# Tuning a helical minibinder against a Chloroflexota DinB-like protein

The target, a DinB-like domain-containing protein from Chloroflexota: MDTIFMRQRQISQLEKDIAVARFIVDAAGPDAMRTYRDGGDGWTALEALCHLRDFEEIFIARATVTLEEDNGSLPRPNPDELAIEKHYNDDDPQAVLDEWQQYRDQYLALVRSLGDDEAIWERVAIHPISGPLSLNQQIVMLVWHVTNHLEQMTRTLTEKCI

The starting binder, 85 residues long: NDDELLELAKEFLNEVIFVIIEFLELKIDINEDDPDEVSELLDLFDEAFEVYNSYDDEDPEEYIEKAKELYEDAREIMEKFEDYI

Predicted complex (target, then binder):
């Protein structure tokens, strides 16, 4: 497929997906967001939401490394350790959404500034698990990452395991 | 109004399926030396590609149902790859 066409669709998804998350949060309410756990012992929907916010900042850092360093090292903090260390389940879901939107606006401003120069988009940095990833591949990972966790949040909220 | 909402849902799910296809291509490329992983990813890729290509031929309700089925088939496999994010 044409990478420019695909990138335009990915950017369109990133313009819409936080609004979907906001709808989920508004429909569920804060008590449900922090109560039910994926499969009973996994993350709450609030923990997944905080993870999405914090990894948005990580994807900004990844794009920055990819632009500034040849084969630079991509950050990948441990998500479960972050959730515990930052007490994700104590956060305010509306504040988390607002913070995530602020990071998203930064990410979109960065990627829009690059235009369609494929030499830039084919720059590579090294993910600790996946190995070499181009900037083209990183934006795909972000879109999928959000889609996957929105599904997790919806399933957690509808199955209502404690 | 309901017809407009169904068309919007169909359009949104087509974009999600496109993302699934791109992510699967990425994972097939990364795992090319593991034949069991590649086989699972190719099966899901073929299903996703079939649904994606049916967009113009399906009314919104049929497309939405196929897209939901695809996502349910994808979930277990895609959870394996969360560590890769």
């Amino acid at each position: 497929m044409d990478t420019i066409f695909m990138r335009q669709r990915q950017i369109s998804q990133l313009e819409k997906d936080i609004a979907v998350a906001r709808f989920i949060v508004d429909a569920a309410g804060p008590d449900a967001m922090r109560t039910y756990r994926d499969g009973g012992d996994g993350w709450t929907a609030l923990e997944a939401l905080c993870h999405l916010r914090d990894f948005e900042e990580i994807f900004i850092a990844r794009a920055t490394v990819t632009l500034e360093e040849d084969n630079g090292s991509l950050p990948r903090p441990n998500p479960d350790e972050l959730a515990i260390e930052k007490h994700y389940n104590d956060d305010d879901p509306q504040a988390v959404l607002d913070e995530w939107q602020q990071y998203r606006d930064q990410y979109l401003a960065l990627v829009r500034s690059l235009g369609d120069d494929e030499a830039i988009w084919e720059r590579v940095a090294i993910h600790p698990i996946s190995g070499p990833l181009s900037l083209n591949q990183q934006i795909v990972m972000l879109v999928w990452h959000v889609t996957n966790h929105l599904e997790q949040m919806t399933r957690t909220l509808t199955e209502k395991c404690i | 109004n309901d017809d407009e909402l169904l068309e919007l849902a169909k359009e949104f799910l087509n974009e999600v399926i496109f993302v699934i296809i791109e992510f699967l291509e990425l994972k097939i490329d990364i795992n090319e030396d593991d034949p069991d992983e590649v086989s699972e990813l190719l099966d899901l890729f073929d299903e996703a590609f079939e649904v994606y290509n049916s967009y113009d031929d399906e009314d919104p309700e049929e497309y939405i149902e196929k897209a939901k089925e695809l996502y349910e088939d994808a979930r277990e496999i895609m959870e394996k790859f969360e560590d890769y994010i």

The site is mostly helical. It includes target Met6, Arg9 and Gln10, a stretch from Gln137 to Arg155, and loop residues His127, Ile129 and Ser130. The binder meets it with helix 1, helix 3 and its C-terminus. All structures and effects here come from comparing computed models of the complex, not from measurement.

## Candidate 1: Leu8Lys/Glu15Asp/Ile30Met/Tyr71His

In the starting binder, Leu8 has no stable contact, Glu15 grazes target Arg9, Gln13 and Lys16, Ile30 grazes target Ser130, and Tyr71 rests on target Glu151. The set is predicted to be beneficial and becomes the current lead.

Asp15 forms salt bridges with target Arg9 and Lys16, Met30 settles against Ser130, and His71 keeps the Glu151 contact. Better charge pairing may contribute, though no change is isolated.

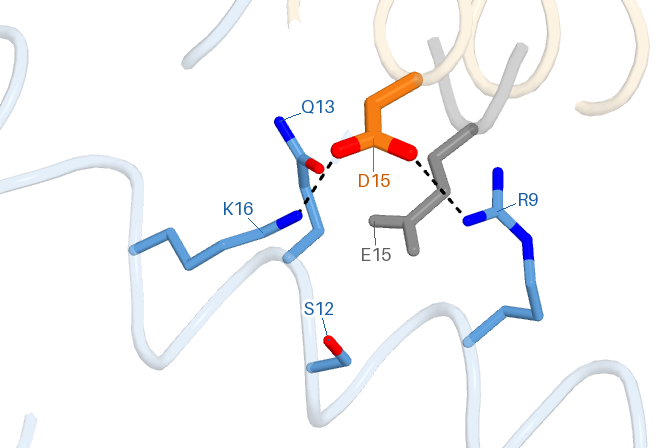
Glu15Asp near target Arg9, Gln13 and Lys16, with the old side chain gray, the new one orange and target residues blue. In every panel, a dashed line is a polar contact in that particular model; the text counts only contacts that most of the models share.

## Candidate 2: Phe23Ile/Leu26Ile

In helix 1, binder Phe23 lies against target Trp144, and Leu26 against target Gln137 and Val140. The calculation strongly disfavors the pair.

No reliable binding pose emerges. Isoleucine is equally nonpolar but branches next to the backbone, so it may not reach across this patch.

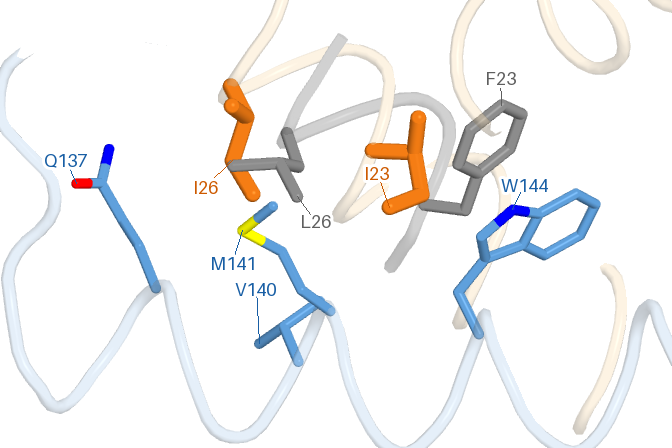
Phe23Ile/Leu26Ile with target Gln137, Val140, Met141 and Trp144.

## Candidate 3: Phe12Met/Glu79Leu

Binder Phe12 touches target Val20, while Glu79 pairs with target Arg155 and sits near the like-charged Glu151. The predicted effect is strongly negative.

The model cannot place this binder with confidence. Losing the aromatic ring, the salt bridge or both could be responsible.

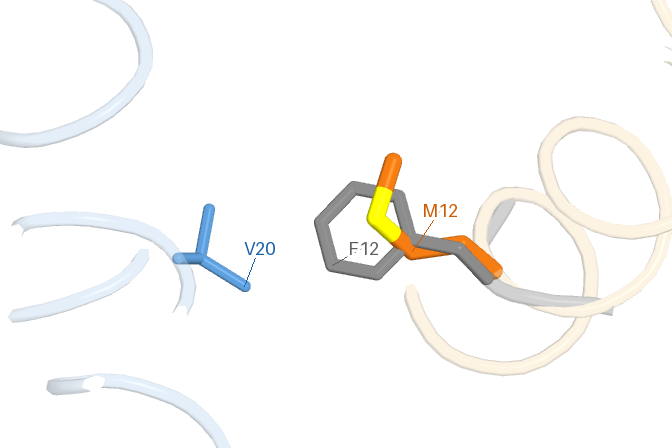
Phe12Met near target Val20, overlaid on the earlier design's pose.

## Candidate 4: Ile20Met/Tyr84Ala

Binder Ile20 makes no lasting contact. Tyr84, ending helix 3, leans on target Ile129 and makes backbone hydrogen bonds with target His127 and Ser130. This pair is predicted to be highly beneficial and becomes the current lead.

Ala84 keeps the His127 and Ile129 contacts, so the ring looks dispensable, and Met20 brushes target Trp144. Binder Glu22 gains a salt bridge to target Arg9 as Asp15 loses its own, and Glu79 parts from target Arg155. With binder Phe12 and Glu82 also adding packing, the binder may simply seat better.

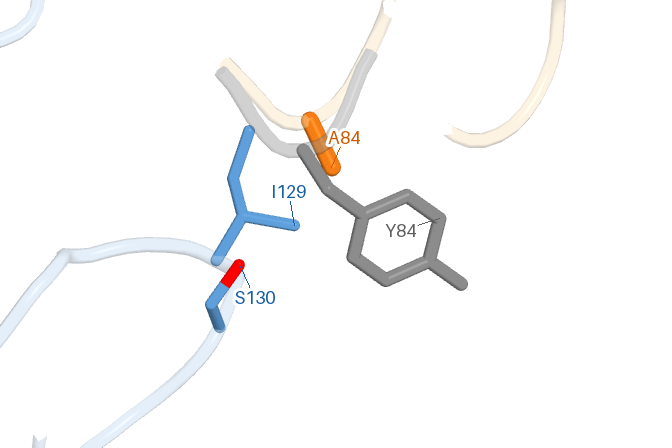
Tyr84Ala beside target Ile129 and Ser130.

## Candidate 5: Glu22Leu/Phe23Tyr

Binder Glu22 touches target Met6, pairs with Arg9 and hydrogen-bonds to Gln10, while its neighbor Phe23 rests on target Trp144. The changes are predicted to be highly deleterious.

Leu22 contacts target Met6 and Val140 but cannot make the polar links, a plausible cost. Tyr23 stays on Trp144, though its hydroxyl could also be unwelcome.

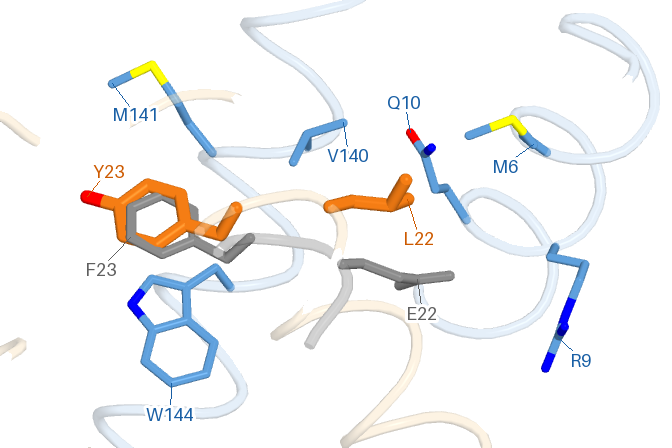
Glu22Leu/Phe23Tyr with target Met6, Arg9, Gln10, Val140 and Trp144.

## Candidate 6: Glu22Phe/Glu25Gln/Arg75Ala/Glu82Val

Binder Glu22 holds target Arg9 and Gln10, and Glu25 has no regular partner. In helix 3, Arg75 pairs with target Glu151, and Glu82 hydrogen-bonds to target His51, His145 and His149. The calculation heavily disfavors this set.

No dependable pose is found. Stripping polar anchors from both helices is a likely cause.

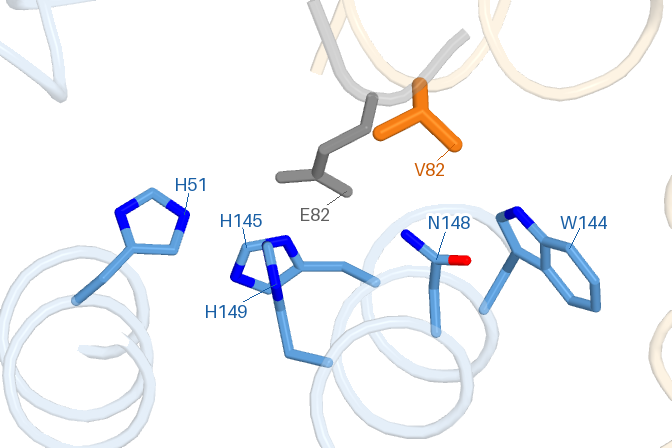
Glu82Val among target His51, Trp144, His145 and His149.

## Candidate 7: Leu5Thr/Ile85Leu

Binder Leu5 touches target Phe23. The terminal Ile85 nestles among target Phe55, Phe59, Met141, Trp144 and His145, with backbone hydrogen bonds to Arg62 and His127. The predicted effect is large and negative.

Thr5 leaves the target. Leu85 keeps the hydrogen bonds but loses Phe55, Phe59 and Trp144, suggesting that this pocket distinguishes between isomers.

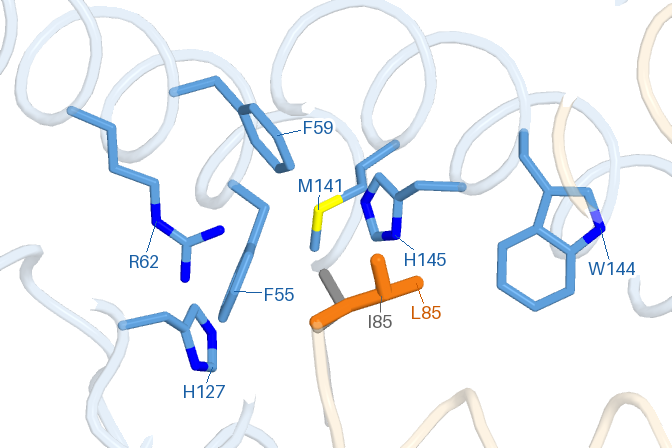
Ile85Leu among target Phe55, Phe59, Met141, Trp144 and His145.

## Candidate 8: Met78Ile/Glu82Thr

Binder Met78 lies on target Trp144, one helical turn from Glu82 and its histidine partners. This pair is strongly disfavored by the calculation.

Ile78 still touches Trp144, but Thr82 hydrogen-bonds to target Asn148 instead of the histidines. Short and uncharged, threonine probably cannot replace a carboxylate reaching into that cluster.

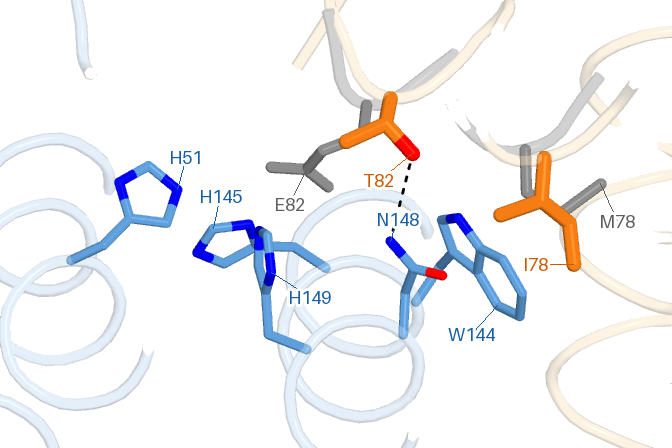
Met78Ile/Glu82Thr with target His51, Trp144, His145, Asn148 and His149.

## Candidate 9: Leu5Thr/Glu58Leu

Binder Leu5 contacts target Phe23, and Glu58 sits in a loop with no stable target partner. The predicted effect is positive, making this the current lead.

Neither new residue holds the target, and although binder Val16 now meets target Glu151, the contacts do not readily explain the gain. Since Thr5 is tolerated here, Ile85Leu is the likelier culprit in candidate 7.

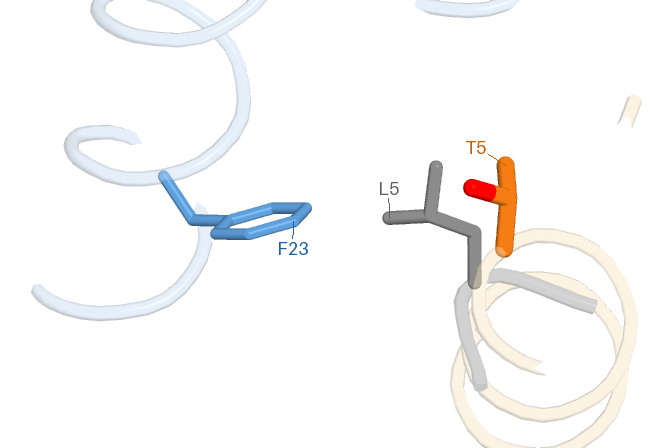
Leu5Thr near target Phe23.

## Candidate 10: Lys8Glu/Phe23Ile/Met78Phe/Ile85Leu

Binder Lys8 now rests on target Phe23. The binder's own Phe23, Met78 and Ile85 all touch target Trp144. The combination is predicted to be severely deleterious.

The model finds no convincing pose. Reshaping so much of the packing around Trp144 is a plausible reason, and Phe23Ile and Ile85Leu both appear in earlier disfavored candidates.

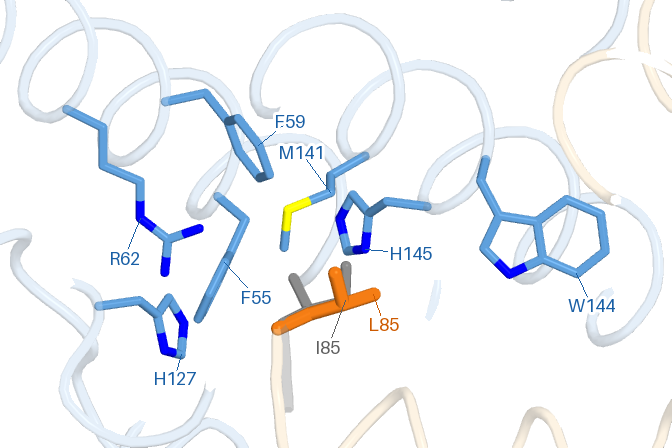
Ile85Leu with target Phe55, Phe59, Arg62, His127 and Trp144.

## Candidate 11: Val16Leu/Glu25Arg

Binder Val16 contacts target Glu151, and Glu25 skims target Met1 and Met6. The calculation disfavors the pair by a wide margin.

Leu16 adds contact with target Thr147, and Arg25 only brushes Met1, but binder Glu22 loses its links to target Arg9 and Gln10. Extra bulk may shift helix 1, or the new positive charge may compete for Glu22.

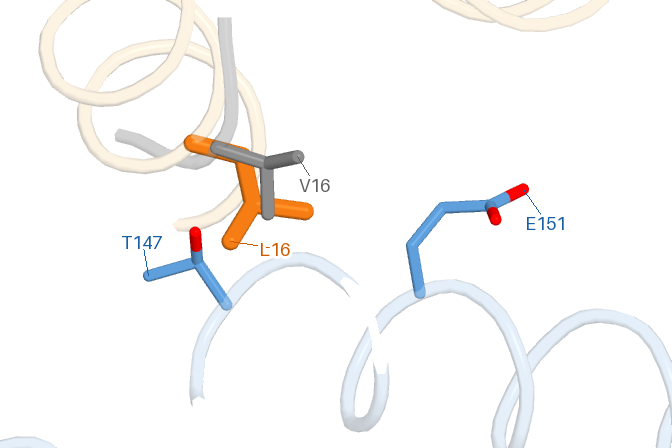
Val16Leu with target Thr147 and Glu151.

## Candidate 12: Glu25Arg/Ala84Ile

Binder Glu25 lies at the interface edge by target Met1 and Met6, and Ala84 meets the target's His127, Ile129 and Ser130. The predicted effect is sharply negative.

Both replacements keep those contacts, yet binder Phe12, Val16 and Val19 lose packing on target Thr154, Glu151 and Thr147, respectively. Arg25 is a suspect shared with candidate 11, but is never tested alone.

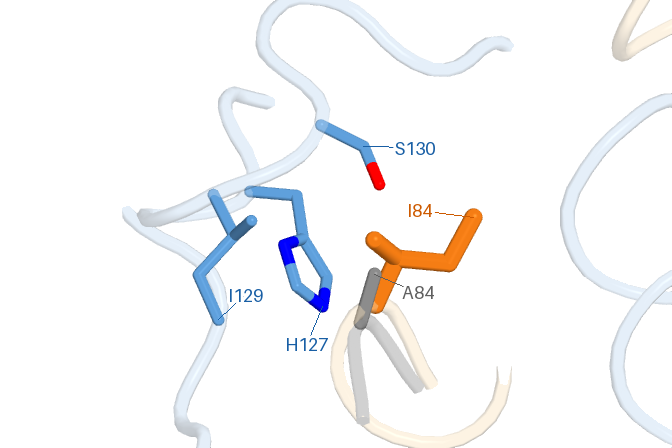
Ala84Ile beside target His127, Ile129 and Ser130.

## Candidate 13: Val19Ala/Glu22Leu

Binder Val19 fits among target Gln13, Val143, Trp144 and Thr147, a turn from Glu22 and its links to target Arg9 and Gln10. This pair is predicted to be highly deleterious.

Ala19 only skims its surroundings, and Leu22 trades polar bonds for packing on Gln10 and target Val140. An underfilled hollow and a missing salt bridge could both count.

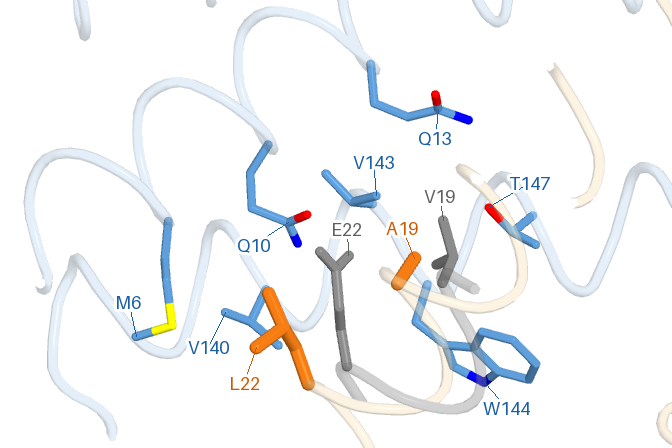
Val19Ala/Glu22Leu with target Gln10, Val140, Val143, Trp144 and Thr147.

## Candidate 14: Val19Ile/Glu22Asp/Met78Val/Glu82Tyr

Binder Val19 and Met78 both touch target Trp144, Glu22 pairs with target Arg9, and Glu82 engages the target histidines. The calculation strongly disfavors the set.

Asp22 preserves the glutamate's contacts, but Ile19 loses target Thr147 and Val78 moves from Trp144 to target Asn148. Tyr82 bonds to the Asn148 backbone and merely rests on His149. The lost histidine bonds are one likely cost among several.

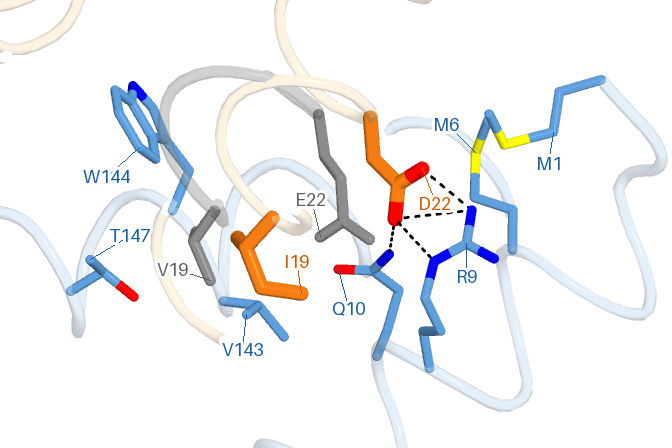
Val19Ile/Glu22Asp with target Met6, Arg9, Gln10, Val143, Trp144 and Thr147.

## Candidate 15: Asp15Gln/Val19Leu/His71Lys/Glu82Tyr

Binder Asp15 pairs with target Lys16, Val19 fills the hollow by target Val143, His71 touches target Glu151, and Glu82 bonds to the target histidines. The predicted effect is again strongly negative.

No trustworthy pose results. Removing two paired acids while possibly crowding position 19 could explain it.

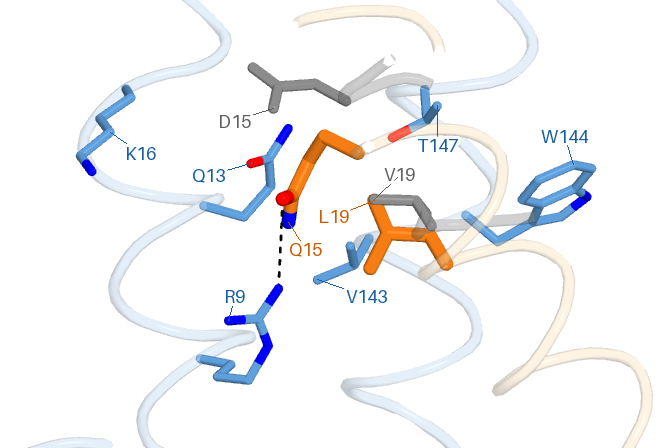
Asp15Gln/Val19Leu with target Arg9, Lys16, Val143, Trp144 and Thr147.

## Candidate 16: Met78Tyr/Glu82Asn

Binder Met78 covers target Trp144, and Glu82 reaches target His51, His145 and His149. These changes are predicted to be highly deleterious.

Tyr78 adds a hydrogen bond to Trp144, but Asn82, like threonine, bonds to target Asn148 instead of the histidines. Every candidate replacing Glu82 is disfavored, which suggests that the acid matters, though each carries other changes.

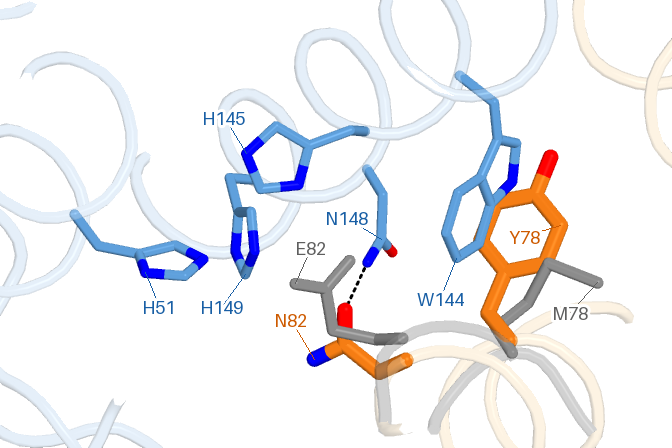
Met78Tyr/Glu82Asn with target His51, Trp144, His145, Asn148 and His149.

## What the predictions favor

The best design is candidate 9, which also carries the changes of candidates 1 and 4. It is strongly favored over the start, and its modelled interface is confident.

Its sequence: NDDETLEKAKEFLNDVIFVMIEFLELKIDMNEDDPDEVSELLDLFDEAFEVYNSYDDLDPEEYIEKAKELHEDAREIMEKFEDAI

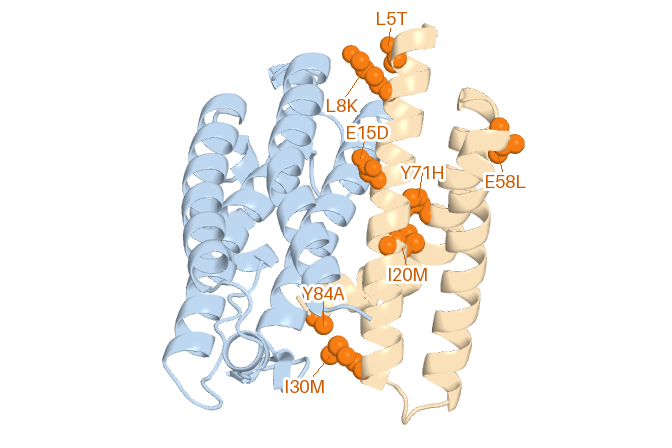
The whole final complex, with the target pale blue, the binder pale orange and side chains that differ from the start as orange spheres.

The predictions favor nonpolar packing around target Trp144, supplied by binder Val19, Phe23, Met78, Phe81 and Ile85, with Phe12 and Leu26 extending it along helix 1. Shape appears to matter as much as hydrophobicity: valine suits position 19, and isoleucine suits the terminal pocket by target Phe55 and Phe59. A small alanine suffices at binder position 84, where the hydrogen bonds involve backbone.

Around that core, the models favor matched polar partners: binder Glu82 at the target histidine cluster, an acid at 22 for target Arg9 and Gln10, Asp15 for target Lys16, and Arg75 for target Glu151.

With the caveat that changes always come in groups, the calculations argue against neutralizing those anchors, putting arginine at binder position 25, enlarging positions 16 or 84, and assuming that nonpolar swaps around target Trp144 are harmless.